Interviewer: The target is a Bacteroidota polyketide cyclase/dehydrase/lipid transport protein: MKYTVTNTINRPLNVVAAKFMEPDGALHWMEGLQKIERLSGDPYKVGAKSRFHSLHKNKEFVIDETILEQNMPHQIKFGFTSPMGYNEVEMVFEPIDDSTTRQVNNSYFQLKGFMKIAGPLMKGMFKKQSFKYLEAFREFAEK

The starting design is a 73-residue minibinder: SEEERERRLVRKLVREIVKEIRRRLKGKGVEKEVEKAIKELRKTETIPEFFAVLKKFPVLGSIRAYFLPFIPD

Here is the predicted structure of the unmutated complex.
């Protein structure tokens, strides 16, 4: 299952990239995120592994993140492991002009178990949730 | 319409969930609760109704877990 979501951020590329790369910056904009646990590797380098501890309606869940590619300020790619299976997100940051950046997130899901069948039916829900994260980051970056 | 699309989505999800629950819980001594939950799932026509039923029945817990990121409150 693959999809793309995009947003426009009214800030220069270098500002957007700096906001994205803030240490533990995701705690400021990712809804429900409680803690980022550094598991191994150097932060923001390929191979770095982190565990995201989140709460949703008082239910805890964990997402393990690996950095697969790192070409900031232009591009970064993550692999995620969760109860739903494995997914990758490639984030591309393109300058539209000196004050505006386009964010393009390319998602790929390798679903397991029940979700192999149900997941494609839920593609619209996945896209909607992904866009909420893009919008939350835009708001954070534009502060 | 968006309402018709949502109803079709819910029907497809319910159909697949009924198959999965019957497979997972066969012979586990919870058949009565499973059939009760299935009856309620089949009545749902909207995503909010569907999530409400997933929350209502403990026997659906393993299926509900897949939807936790999407369940509003």
């Amino acid at each position: 299952m693959k999809y793309t979501v995009t947003n426009t951020i009214n800030r220069p590329l270098n500002v957007v990239a700096a906001k994205f790369m803030e240490p533990d910056g995701a705690l400021h904009w990712m809804e429900g995120l409680q803690k980022i646990e550094r598991l191994s590797g150097d932060p923001y380098k390929v191979g770095a592994k982190s565990r995201f501890h989140s709460l949703h309606k008082n239910k805890e869940f964990v997402i393990d993140e690996t950095i697969l590619e790192q070409n900031m300020p232009h591009q970064i790619k993550f692999g995620f492991t969760s109860p739903m299976g494995y997914n990758e997100v490639e984030m591309v940051f393109e300058p539209i002009d000196d004050s505006t950046t386009r964010q393009v997130n390319n998602s790929y899901f390798q679903l397991k178990g029940f979700m192999k069948i149900a997941g494609p039916l839920m593609k619209g829900m996945f896209k909607k949730q992904s866009f909420k994260y893009l919008e939350a980051f835009r708001e954070f970056a534009e502060k | 319409s968006e309402e018709e699309r949502e109803r079709r989505l819910v029907r497809k999800l319910v159909r697949e969930i009924v198959k999965e629950i019957r497979r997972r819980l066969k012979g586990k001594g919870v058949e009565k609760e499973v059939e009760k939950a299935i009856k309620e799932l089949r009545k749902t026509e909207t995503i909010p109704e569907f999530f409400a039923v997933l929350k209502k029945f403990p026997v659906l817990g393993s299926i509900r877990a897949y939807f936790l990121p999407f369940i509003p409150d």

How does it sit on the target?

Designer: It has no reliable placement, so its contacts are unknown. All structures and binding changes here are computed from modelled interfaces, not measured.

Interviewer: Take that as the working design. Is F51L, in its third helix, predicted to bind better, worse or the same?

Designer: About the same, so F51 stays. The smaller side chain leaves the placement just as uncertain.

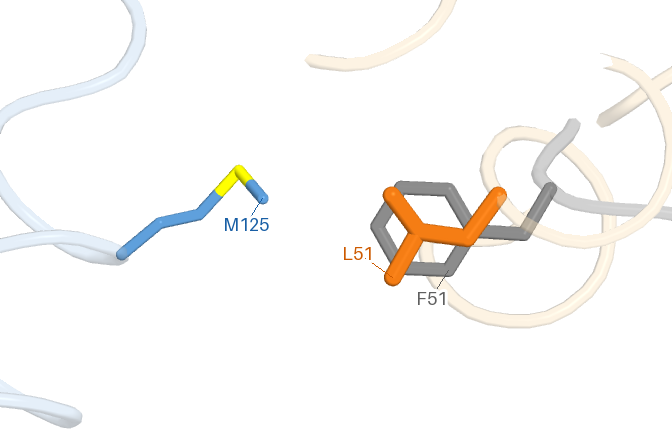
F51L is shown with target M125, with the old side chain gray, the new one orange and the target blue. Here and below, any dashes link polar atoms that lie close in one sampled model; some don't hold up in repeat predictions, and the text doesn't count them.

Interviewer: How should L13Y/F70M, in the first helix and the tail loop, rank against the working design?

Designer: Below it in predicted binding. With no dependable pose, I can't explain why or blame either edit.

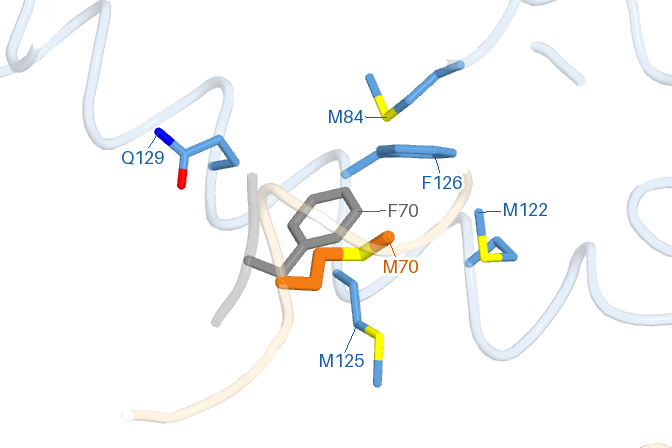
F70M is shown with target M84, M122, M125, F126 and Q129.

Interviewer: I17Y/L68T edits the same two regions. Does predicted binding go down?

Designer: Yes, it does. One side chain grows while the other becomes smaller and more polar, but their contacts remain unknown.

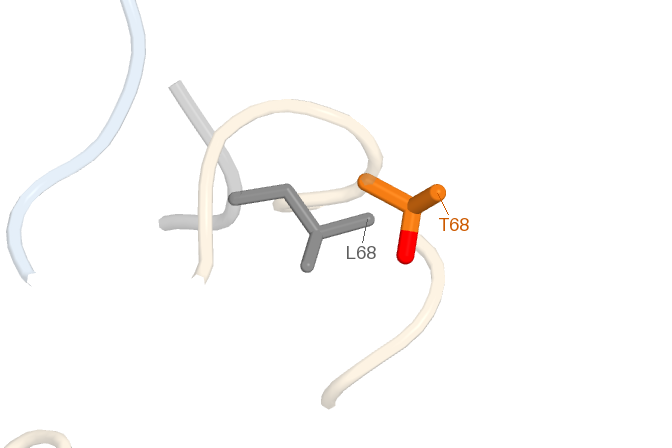
L68T is shown with the old binder laid onto the new pose and no target residue near enough to draw.

Interviewer: Is L68K alone expected to be better, worse or the same?

Designer: Worse. That loop position may prefer a hydrophobic side chain to a charged one, though no reliable pose supports the inference.

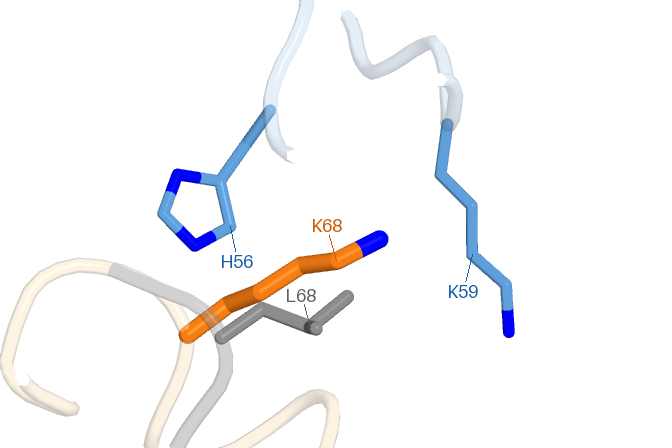
L68K is shown with target H56 and K59.

Interviewer: Where does E16W, in the first helix, rank?

Designer: Below the working design in the predictions. A bulky aromatic replaces an acid, and the placement stays unresolved.

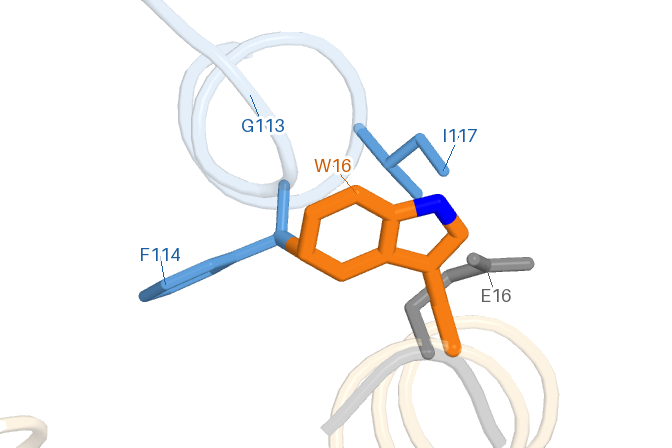
E16W is shown with target G113, F114 and I117, with the old binder laid onto the new pose.

Interviewer: Does computed binding drop with E16R?

Designer: Yes. Both replacements remove a negative charge and add bulk, so glutamate's charge or size may suit this helix, which is rich in lysine and arginine.

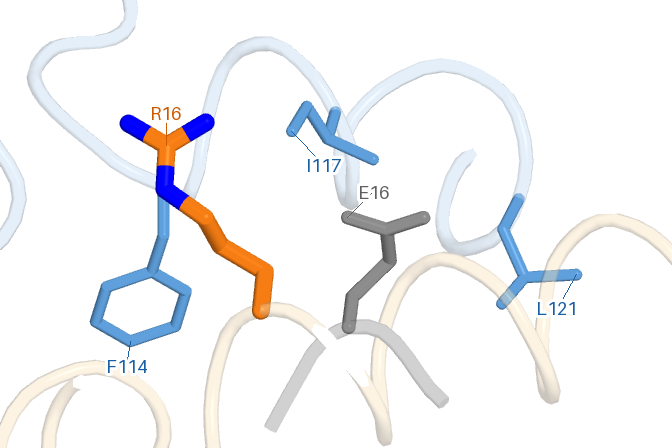
E16R is shown with target F114, I117 and L121.

Interviewer: Is L9V/F70I, in the first helix and tail, better, worse or the same?

Designer: About the same in predicted binding, so the start remains the working design. This variant does have a credible pose, with V9 against target L121 and I70 against target F126, but plausible contacts need not mean improvement.

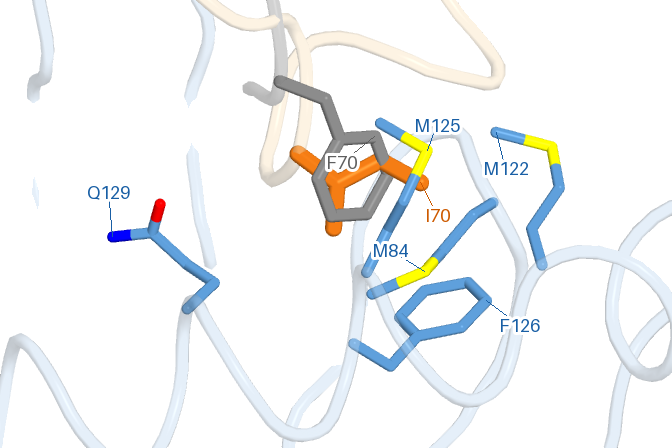
F70I is shown with target M84, M122, M125, F126 and Q129.

Interviewer: How does L9Q/P48Y rank? Neither old residue has a known contact.

Designer: Above the working design in predicted binding, and both edits carry forward. Q9 rests on target L121, and Y48, in the third helix, on target M125. Replacing proline may steady that helix while offering methionine an aromatic face, but neither edit is tested alone.

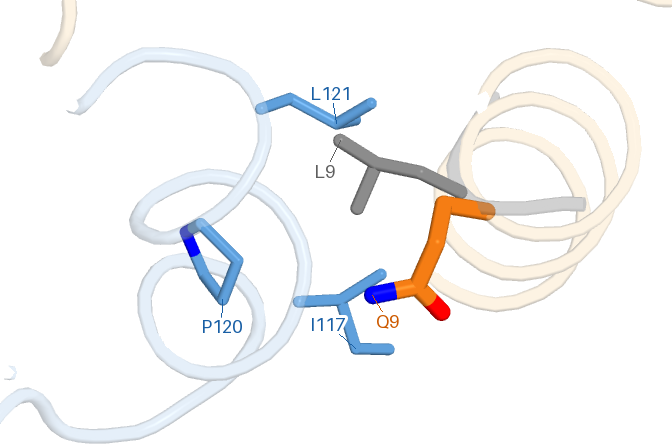
L9Q is shown with target I117, P120 and L121, with the old binder laid onto the new pose.

Interviewer: Binder K12 now touches target I117, and binder I47 meets target L121 and M122. Does predicted binding fall with K12W/I47L?

Designer: Yes, sharply, and the pose becomes uncertain. Tryptophan could crowd the first helix's contact, or leucine's different branching could spoil the third helix's fit.

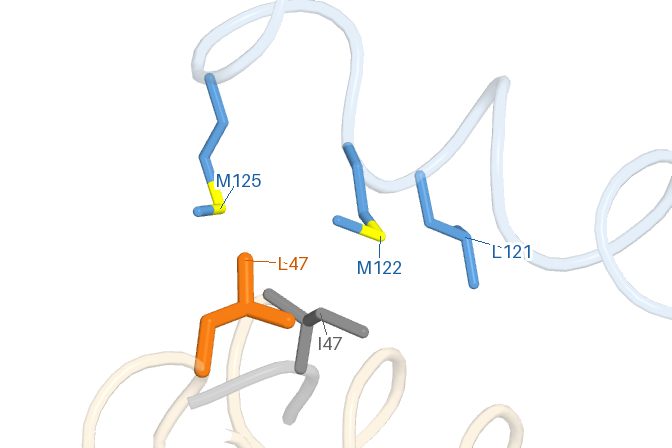
I47L is shown with target L121, M122 and M125.

Interviewer: Binder L68 lies against target H56 and K59, with a backbone hydrogen bond to that histidine. Is L68F better, worse or the same?

Designer: Worse, as modelled, with no trustworthy placement. Since lysine also loses here, leucine's shape may matter as well as its hydrophobicity.

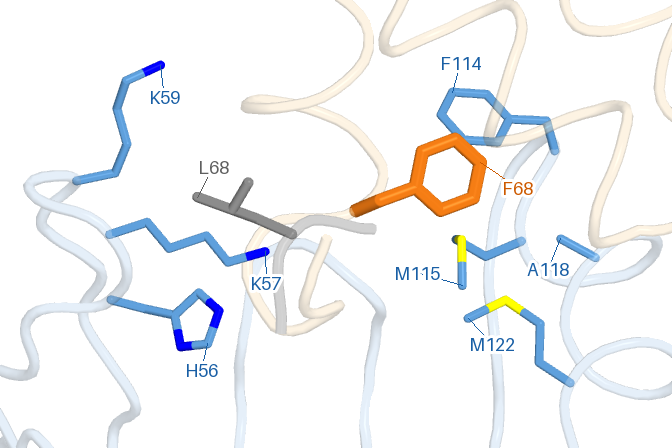
L68F is laid onto the earlier design's pose, with target residues including H56, K57 and K59.

Interviewer: Binder I17 touches target F114. Where does I17V rank?

Designer: Higher in predicted binding, making it the working design. V17 keeps that contact, binder E20 and I63 join it, and binder F70 trades target M84 for M125. The smaller side chain may let its neighbours settle around the target's aromatic ring.

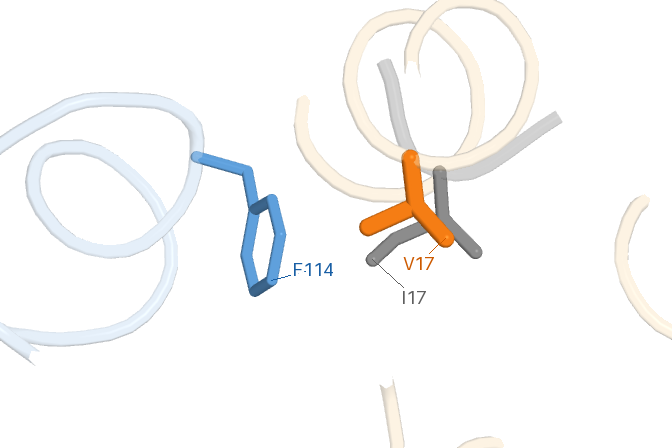
I17V is shown with target F114.

Interviewer: One helical turn away, binder L13 meets target F114 and A118. Does L13M lower predicted binding?

Designer: Yes, by a lot. Methionine touches target I117, A118 and L121 but leaves F114, while binder I47 loses target L121. The longer, unbranched chain probably disturbs packing that leucine supports.

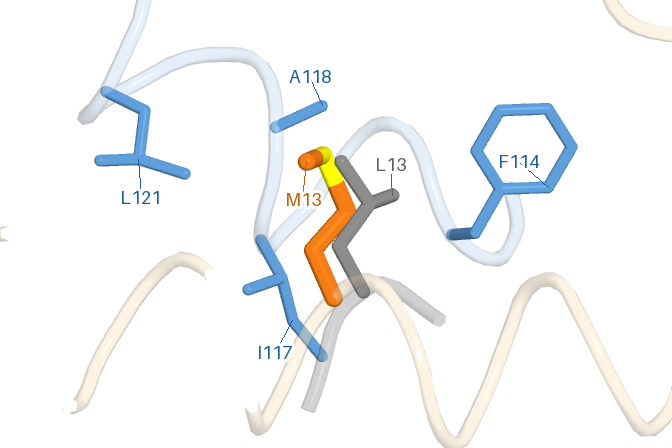
L13M is shown with target F114, I117, A118 and L121.

Interviewer: Y66, in the binder's fourth helix, contacts target P83, F114 and M115, while its terminal D73 forms a salt bridge with target K57. Is Y66S/D73N better, worse or the same?

Designer: Far worse in the prediction, with no dependable pose. Serine gives up a broad aromatic surface and asparagine gives up the charge. Either loss could contribute.

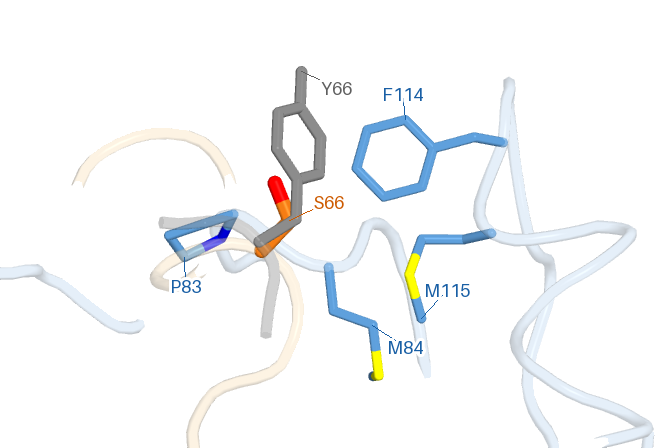
Y66S is shown with target P83, M84, F114 and M115.

Interviewer: Binder F51 rests on target M122 and M125, while S62, in the binder's fourth helix, has no steady partner. How does F51M/S62D rank?

Designer: Above the working design in computed binding, so both edits are kept. M51 touches target M125, and D62 just grazes target K59. Binder L68 gains a backbone hydrogen bond to target K57, while binder V10 loses target L121. Flexible packing or an acid near lysine might help, but I can't separate them.

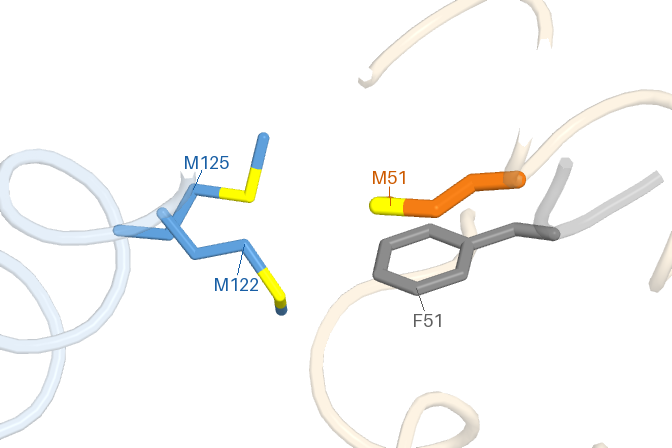
F51M is shown with target M122 and M125.

Interviewer: Binder Q9 touches target L121, and F67, in the binder's fourth helix, nestles among target F114, M115, A118 and M122. Does predicted binding go down with Q9L/F67E?

Designer: Yes, steeply, and the binder sits differently. L9 meets target M125, and E67 has no lasting contact. A charge in that hydrophobic patch is probably costly, although the edits come together.

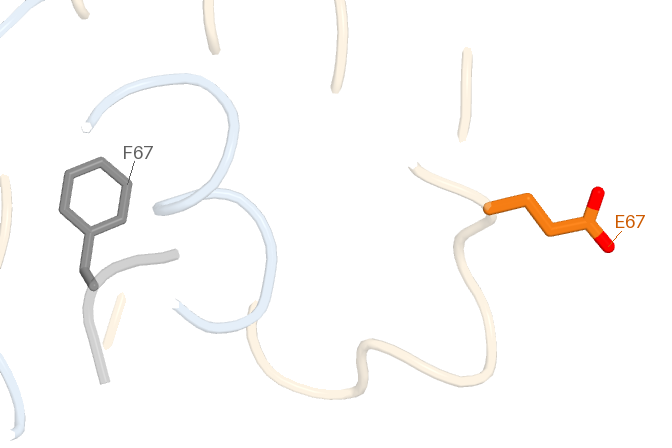
F67E is shown with the old binder laid onto the new pose and no target residue near enough to draw.

Interviewer: Binder D73 still pairs with target K57. Is D73W better, worse or the same?

Designer: Better in predicted binding, and it is kept. W73 lies among target F20, W29, M30, V89, M91, L134 and F137, with a backbone hydrogen bond to target S130. Burying a large ring in this apparent pocket probably outweighs losing the salt bridge.

Elsewhere, binder I47 gains target M125 and binder M51 gains target M122. Binder F70 leaves target M122 and M125 and picks up H56, while binder L68 loses its hydrogen bond to target K57.

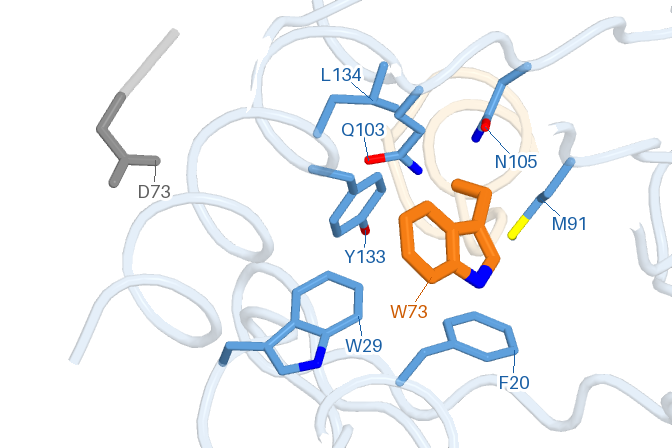
D73W is shown with target residues including F20, W29, M91 and L134, with the old binder laid onto the new pose.

Interviewer: Which design is best overall?

Designer: The one carrying L9Q/I17V/P48Y/F51M/S62D/D73W. It has a confidently modelled interface and is predicted to bind far better than the start: SEEERERRQVRKLVREVVKEIRRRLKGKGVEKEVEKAIKELRKTETIYEFMAVLKKFPVLGDIRAYFLPFIPW

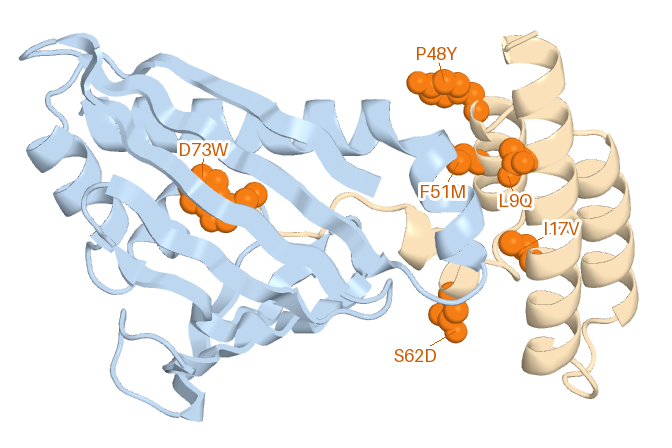
The final complex shows the target in pale blue and the binder in pale orange, with side chains that differ from the start as orange spheres.

Interviewer: What does this target want from a binder?

Designer: The predictions favor closely fitted hydrophobic packing on the target's helical surface from F114 to M125. Binder L13, a small V17 and the aromatic Y66 and F67 gather around target F114, while binder I47, Y48 and M51 cover target M125.

They also favor a hydrophobic tail. Binder L68 lies against target K57, K59 and F61, binder F70 and P72 spread over nearby strands and loops, and a large aromatic at binder position 73 reaches the pocket. An acid at binder position 62 forms a salt bridge with target K59 in the final model, though its separate value is untested.

They disfavor methionine at binder position 13, tryptophan or arginine at 16, and lysine or phenylalanine at 68. Paired edits also suggest keeping the rings at 66 and 67 and avoiding K12W/I47L. Throughout, the predictions favor matching each side chain's shape to its site over simply adding hydrophobic bulk.